A lone arginine supplied the only positively charged side chain at the binding site on Immunity protein 74 from Microbulbifer. It sat in a loop, at a site that also included three glutamates on strands and a second loop carrying two adjacent leucines. The binder was a nanobody (VHH). All structures and binding effects described here were predicted, and none was measured.

Target sequence, possibly one domain of the protein: MIKEIARGHIVLQTEHGTVTILGEALLPGYGSPDFIAYENSINEWDEPKGELIGCDLKKKILRQLLSDAKERNIKIEIE

Starting nanobody: QVQLVESGGGLVQPGGSLRLSCAASGFTLSNHGMSWVRQAPGEGFEWVSSILRSGRVYDGDSAKGRFTTSRDDAKNTLYLQMSNLQPEDTGVYYCATLIIGSNGKPEKSWGQGTQVTVSS

Predicted structure:
């Protein structure tokens, strides 16, 4: 689940751990994306701290981010 | 103090072109995502485009194929090059961003807007 959305990051809790995804918030409410998430920022877990995130888990993280965002009516684009 | 000042609006015939400018002061423009939004008379705001800190541009439906968003980091200025303007593009154009307010939380910062009128 999305635990935090800040101007420069999102904190996402998954069944495999918690990760901070870097990005950029845009002006909400006018039709733009609400947040642009940087795929290449998904490298290490926050919890368990310091463990590397492999390509398969990275894909799962991105799918969960988009799914959780859709439930909250948050428009996220991935770069 | 953070300030955004739009300019370059005016009266233009259909099919014409304008370049809007947004001069920023009180912050470094390239450290923020910047957006253009517009408001037609009697309507709500419509997102036109955004430029990310990286320089990547996201266009709304109204901008695709006709408008180009750019910035000049040395001049701390955001631009919107508009071409093939039509009467439905008439409105007040604003640049806007999120800044960190005095309470440490993001706040929207807006310019005063510049009027674009497309009339035959």
């Amino acid at each position: 689940m999305i635990k935090e959305i800040a101007r420069g990051h999102i904190v996402l809790q998954t069944e495999h751990g918690t990760v901070t995804i870097l990005g950029e918030a845009l002006l909400p409410g006018y039709g733009s994306p609400d947040f642009i998430a940087y795929e290449n920022s998904i490298n290490e877990w926050d919890e368990p701290k310091g463990e590397l995130i492999g390509c398969d888990l990275k894909k799962k993280i991105l799918r969960q981010l988009l799914s959780d965002a859709k439930e909250r009516n948050i428009k996220i684009e991935i770069e | 103090q953070v300030q955004l000042v739009e300019s370059g609006g005016g009266l233009v015939q259909p099919g014409g072109s304008l370049r809007l400018s947004c001069a920023a002061s009180g912050f470094t423009l390239s450290n923020h995502g910047m957006s253009w939004v517009r408001q037609a008379p009697g309507e709500g705001f419509e997102w036109v485009s955004s430029i990310l800190r990286s320089g990547r541009v996201y266009d709304g439906d109204s901008a695709k194929g006709r408008f180009t968003t750019s910035r000049d980091d040395a001049k701390n200025t955001l631009y919107l090059q508009m071409s093939n303007l039509q009467p439905e593009d008439t409105g007040v154009y604003y640049c806007a961003t999120l800044i960190i307010g005095s309470n440490g939380k993001p706040e929207k910062s807006w310019g005063q807007g510049t009027q674009v009128t497309v009339s035959s």

Residues were numbered sequentially along each chain, not by an antibody scheme. In the starting model, the binder's CDR1 hydrogen-bonded to target Arg7 and Glu24, its CDR2 covered target Leu26, Ile36 and the glutamates, and its CDR3 met target Arg7, Ala25, Leu27 and Pro28. Several framework side chains gathered around target Tyr30. Each candidate was made from the current lead and compared with it.

Ser50Met, in CDR2, was computed to be unfavorable. The serine had rested against target Leu26, whereas the methionine candidate could not be placed on the target with confidence. A long side chain may not have fitted there, although no reliable new contacts were available to confirm this.

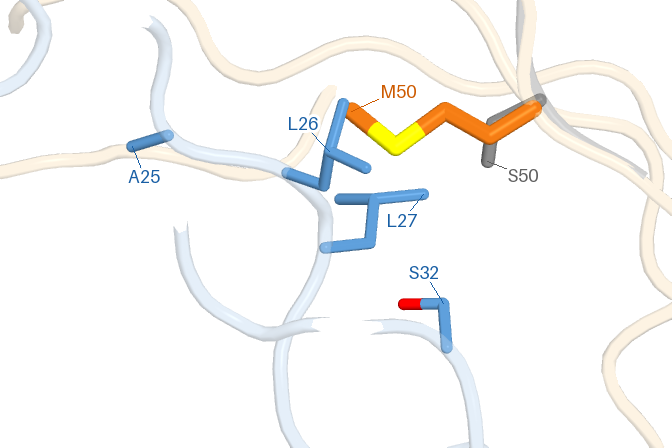
Ser50Met overlaid on the earlier pose, with the old side chain in gray, the new one in orange, and target Ala25, Leu26, Leu27 and Ser32 in blue. Only one of the repeated predictions is pictured each time, with dashes for its possible hydrogen bonds; the text counts only contacts that most of the models share.

In CDR1, Gly33Asp was also computed to be unfavorable. The glycine backbone had hydrogen-bonded to target Glu24, and no dependable pose emerged for the aspartate. The swap plausibly brought both extra bulk and a repelling negative charge close to that glutamate.

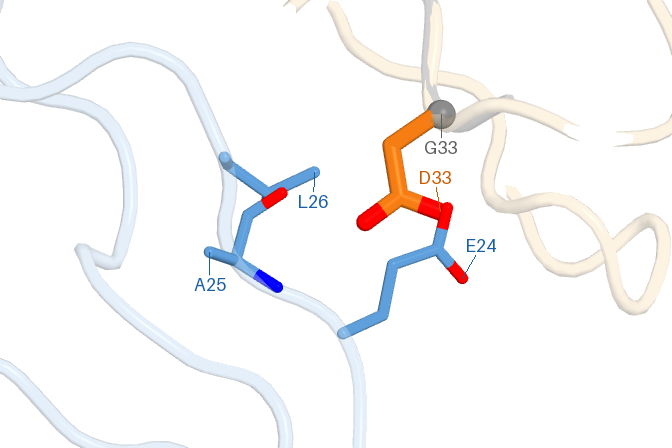
Gly33Asp superimposed on the earlier pose beside target Glu24, Ala25 and Leu26.

The computed effect of Tyr58Gly, in CDR2, was unfavorable. The tyrosine had lain against target Ile36 and Glu77 and hydrogen-bonded to Glu79. The candidate's binding geometry was uncertain, but glycine has no side chain with which to replace those contacts, which probably accounted for the loss.

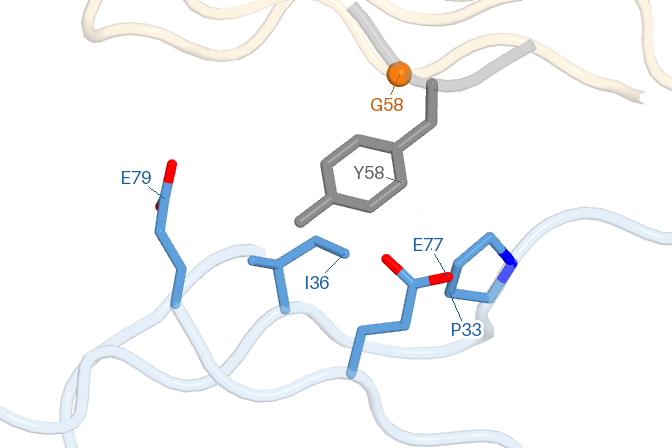
Tyr58Gly with target Pro33, Ile36, Glu77 and Glu79.

At the same position, Tyr58Met was computed to be roughly neutral, and the tyrosine stayed. This candidate also lacked a trustworthy pose. Set beside the glycine result, it suggested that a sizeable, flexible side chain could stand in for the ring near target Ile36 and Glu77, even without a hydroxyl.

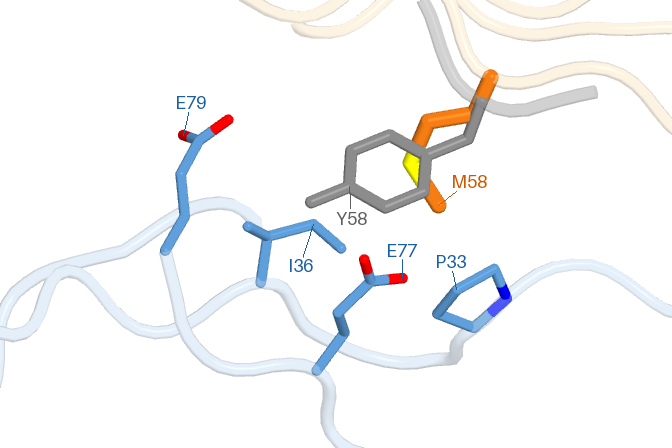
Tyr58Met with target Pro33, Ile36, Glu77 and Glu79.

Ala96Gly, at the base of CDR3, made little computed difference and was not kept. The alanine had only grazed target Leu27, so its methyl group probably contributed little. How the glycine candidate sat on the target remained unresolved.

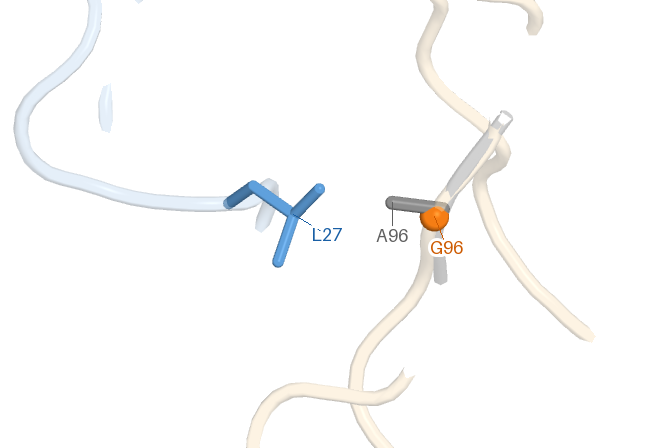
Ala96Gly next to target Leu27.

Further along CDR3, Pro106Gly was computed to be unfavorable. The proline had made no persistent contact with the target and the candidate had no reliable pose, so contacts did not explain the result. Proline restricts the backbone while glycine frees it, and a floppier loop was one possible cause.

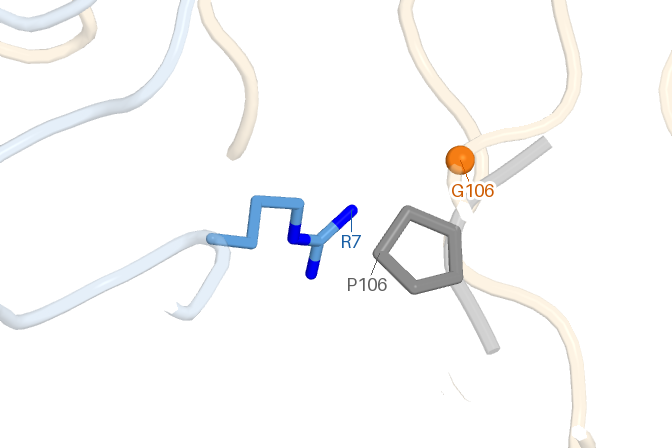
Pro106Gly overlaid on the earlier pose, with target Arg7.

Ile100Asp, also in CDR3, was computed to be favorable, and this candidate replaced the starting design as the current lead. The isoleucine had scarcely reached target Arg7, whereas the aspartate formed a salt bridge with it. Binder Leu98 and Pro106 also settled against that arginine, and Leu98 gained target Leu26, although binder Ser35 and Leu98 both lost target Leu27. Pairing a carboxylate with the site's one positive side chain was the likely source of the gain.

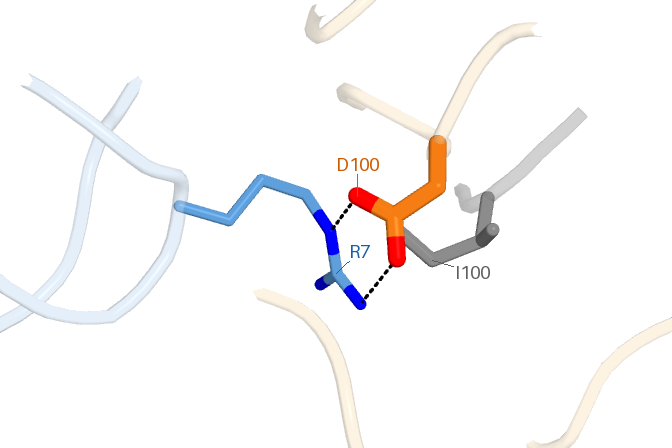
Ile100Asp next to target Arg7.

The CDR2 swap Leu52Tyr was computed to be unfavorable. Leucine and tyrosine both contacted target Glu24, Leu26 and Ile36, so the larger ring found no additional partner. The unchanged contacts gave no direct explanation, though crowding was a reasonable inference.

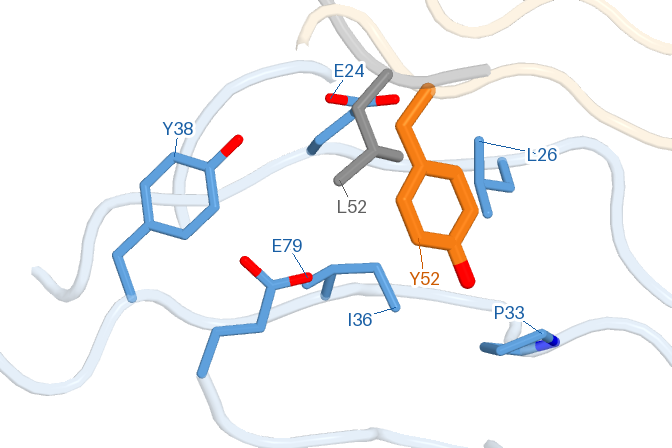
Leu52Tyr among target Glu24, Leu26, Pro33, Ile36, Tyr38 and Glu79.

For Ser50Asn, the computed outcome was unfavorable. Asparagine kept the serine's contact with target Leu26, and binder Leu98 regained target Leu27. However, framework residues Phe45 and Trp47 came away from target Tyr30, and the backbone hydrogen bond between Trp47 and that tyrosine broke. Together with the methionine result, this suggested that binder position 50 had little room for anything larger than serine.

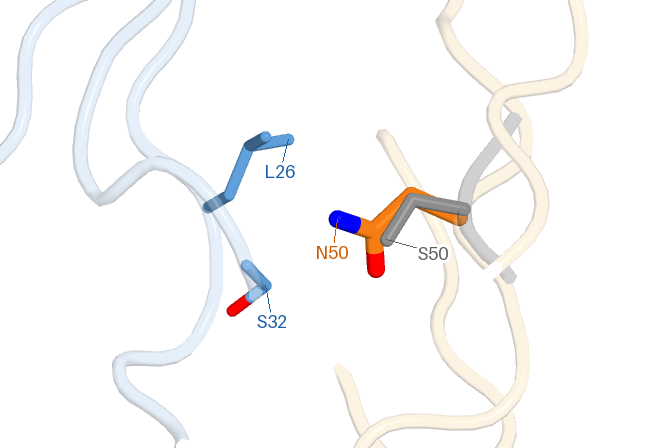
Ser50Asn with target Leu26 and Ser32.

Val57Thr, in CDR2, left the prediction essentially unchanged and was not carried forward. Neither residue made a lasting contact with the target. The two are similar in shape, and the added hydroxyl apparently mattered little away from the interface.

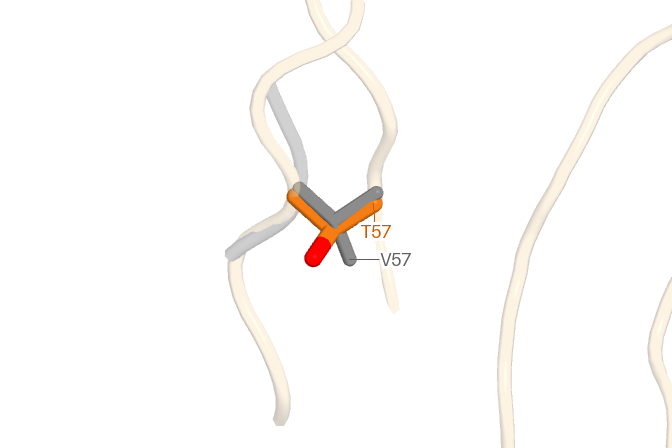
Val57Thr, with no target residue near enough to be drawn.

Leu52Thr was computed to be strongly favorable and joined Ile100Asp in the current lead. Where leucine had touched target Glu24, Leu26 and Ile36, threonine touched only Ile36. Elsewhere, binder Arg53 gained a hydrogen bond to target Tyr38, binder Arg56 formed a salt bridge with target Glu77, and binder Ser35 returned to target Leu27. The backbone hydrogen bonds from binder Gly33 to target Glu24 and from binder Trp47 to target Tyr30 were lost, as was the contact of binder Phe45 with that tyrosine. Given the opposite result with a large ring at position 52, the smaller residue probably let CDR2 settle more comfortably against the target's strands.

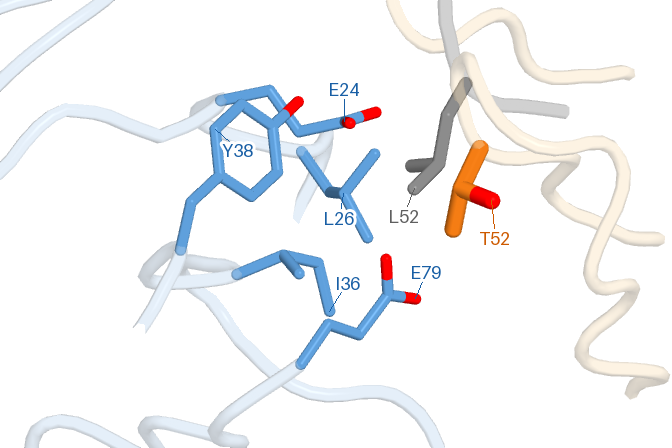
Leu52Thr among target Glu24, Leu26, Ile36, Tyr38 and Glu79.

Removing a hydroxyl through Tyr58Phe was computed to be unfavorable. In the current lead, the tyrosine lay against target Ser32, Pro33 and Glu77 and hydrogen-bonded to Glu77. Phenylalanine contacted target Leu26, Pro33, Ile36 and Glu77 but could not make that bond. Binder Arg53 also lost its bond to target Tyr38, while binder Arg56 gained a salt bridge to target Glu79. A ring beside these glutamates seemed to benefit from a hydroxyl, although the neutral methionine result in the starting design argued against a strict need for one.

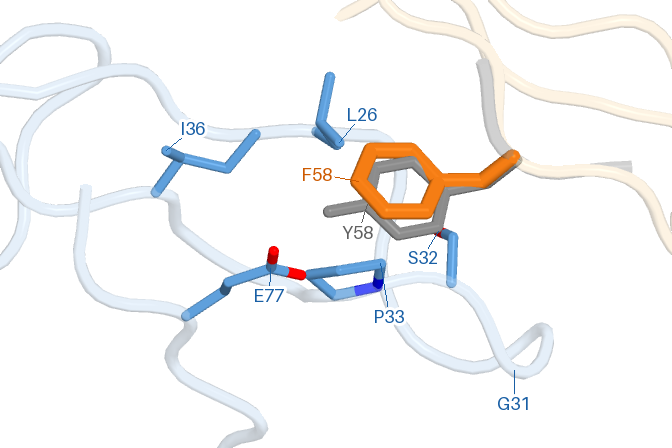
Tyr58Phe with target Leu26, Gly31, Ser32, Pro33, Ile36 and Glu77.

Ser54Ile, in CDR2, was computed to be strongly unfavorable. The serine had just brushed target Glu79, and isoleucine found no stable partner. Binder Gly33 and Arg53 gained polar contacts around target Gly23 and Glu24, but binder Arg56 and Tyr58 lost theirs with target Glu77, and Tyr58 left target Ser32. The branched, nonpolar side chain may have shifted the loop away from its arrangement around Glu77.

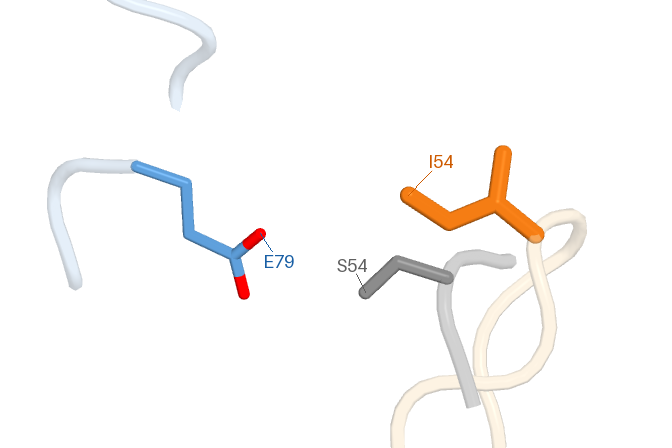
Ser54Ile near target Glu79.

In CDR3, Leu98Ile was computed to be about neutral, so leucine was retained. Isoleucine preserved the contacts with target Ala25, Leu26 and Leu27 and added Arg7. Binder Lys108 picked up target Pro28 while binder Pro106 lost target Arg7, in what appeared to be an even exchange.

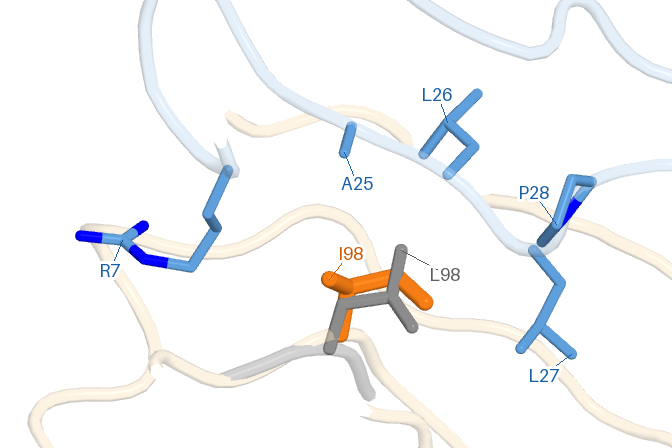
Leu98Ile with target Arg7, Ala25, Leu26, Leu27 and Pro28.

Gly33Asp, made this time on the Leu52Thr+Ile100Asp background, was computed to be strongly unfavorable. The glycine now only skimmed target Glu24 and Leu26, and the aspartate candidate again could not be positioned reliably. A carboxylate between an acidic side chain and a nonpolar one would be expected to suit neither.

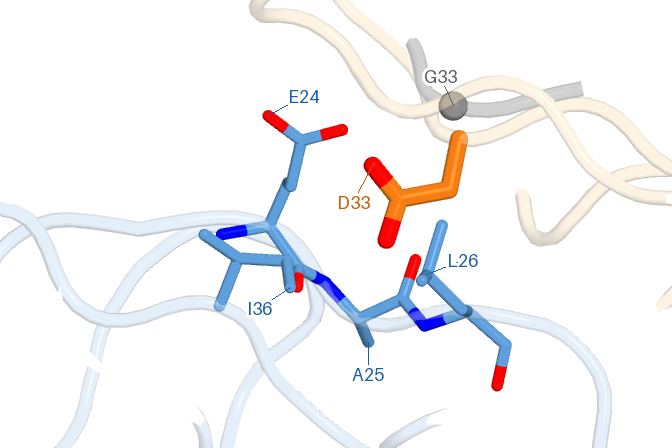
Gly33Asp superimposed on the earlier pose beside target Glu24, Ala25, Leu26 and Ile36.

The computed effect of Ser54Tyr was unfavorable. In place of the serine's glancing contact with target Glu79, the new ring leaned on target Tyr38, which lost its hydrogen bond to binder Arg53. New contacts from binder Gly33, Arg56 and Leu98 to target Glu24, Glu79 and Arg7, respectively, did not compensate. Both bulky replacements at position 54 had thus cost neighboring CDR2 residues a polar contact, suggesting that serine served mainly by leaving them undisturbed.

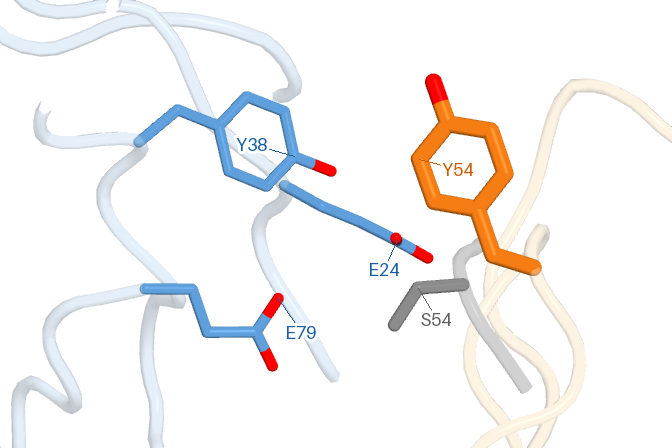
Ser54Tyr with target Glu24, Tyr38 and Glu79.

Gly33Ala was computed to be favorable and was added to the current lead. The glycine's faint contacts with target Glu24 and Leu26 gave way to definite packing against Leu26. Binder Tyr58 also reached that leucine, while binder Ala96 lost target Leu27. A methyl group probably filled a small nonpolar gap without the charge or size of aspartate.

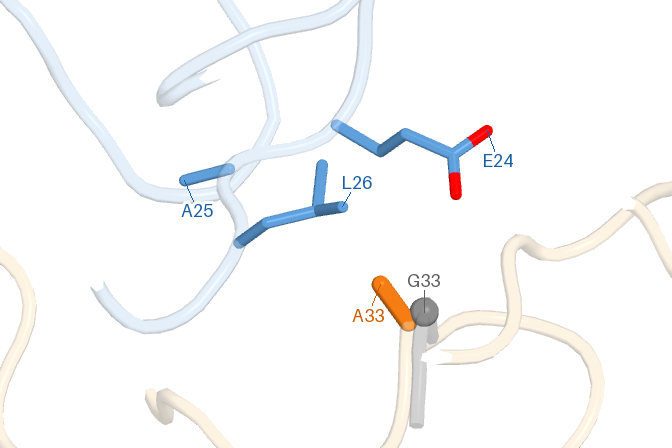
Gly33Ala beside target Glu24, Ala25 and Leu26.

Repeated with binder Ala33 in place, Leu98Ile again produced no appreciable computed change and was not adopted. Isoleucine kept target Ala25 and Leu27 but traded Leu26 for Arg7. Binder Ala96 recovered target Leu27, and binder Pro106 lost target Arg7. The position seemed to accept either isomer.

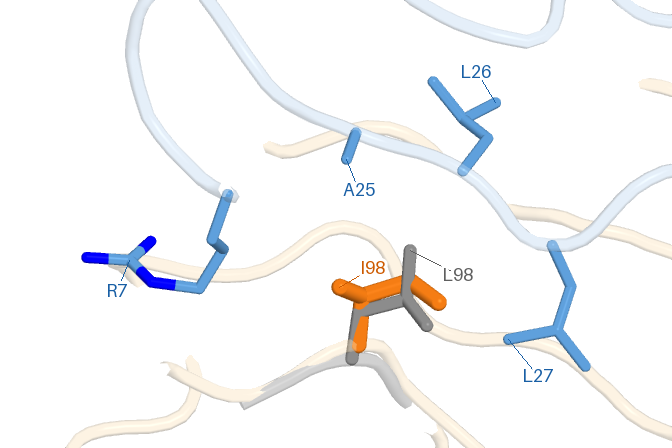
Leu98Ile with target Arg7, Ala25, Leu26 and Leu27.

The CDR1 swap Ser35Trp was computed to be strongly unfavorable. Tryptophan contacted target Leu27, as serine had, but binder Ala33 and Tyr58 both lost target Leu26, and binder Trp47 lost target Ser32. A new salt bridge from binder Arg56 to target Glu79 did not offset this. The large indole probably acted as a wedge, lifting the surrounding residues off the target loop.

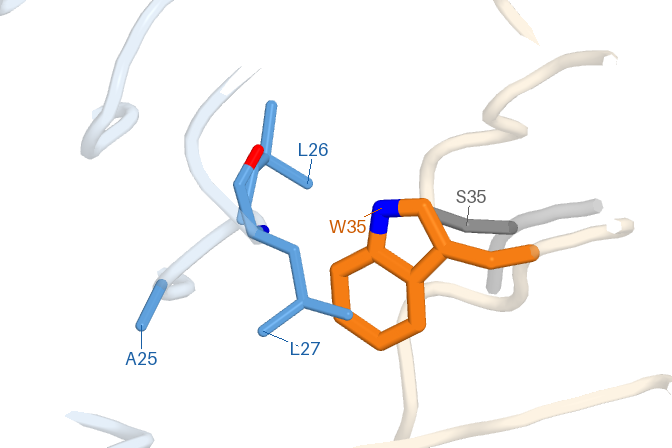
Ser35Trp beside target Ala25, Leu26 and Leu27.

The best design overall was Gly33Ala+Leu52Thr+Ile100Asp, with one swap in each CDR. Relative to the starting nanobody, the combination was computed to be strongly favorable, and its interface was predicted with confidence.

Final nanobody: QVQLVESGGGLVQPGGSLRLSCAASGFTLSNHAMSWVRQAPGEGFEWVSSITRSGRVYDGDSAKGRFTTSRDDAKNTLYLQMSNLQPEDTGVYYCATLIDGSNGKPEKSWGQGTQVTVSS

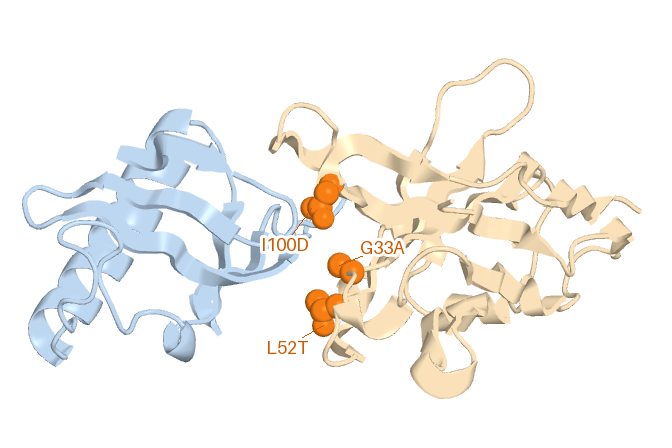
The whole final complex, with the target in pale blue, the binder in pale orange and the side chains that differ from the start as orange spheres.

Taken together, the predictions favored a binder that matched the site's charges and fitted closely over its leucine loop. Target Arg7 was best served by an acidic residue at binder position 100, supported by packing from binder His32 and Pro106 and a backbone hydrogen bond from Asn31. The target's acidic strands suited basic and hydrogen-bonding side chains in CDR2, where binder Arg53 engaged target Glu24 and Tyr38, and binder Arg56 and Tyr58 engaged target Glu77. Over target Ala25, Leu26 and Leu27, the models favored alanine at binder position 33 and accepted leucine or isoleucine at 98, while framework Trp47 covered target Gly29 and Ser32.

Around these contacts, the predictions preferred small polar residues on the binder, namely threonine at 52 and serine at 35, 50 and 54. They disfavored added bulk at those four positions, an acid at position 33 beside target Glu24, glycine in place of binder Tyr58 or Pro106, and phenylalanine in place of Tyr58.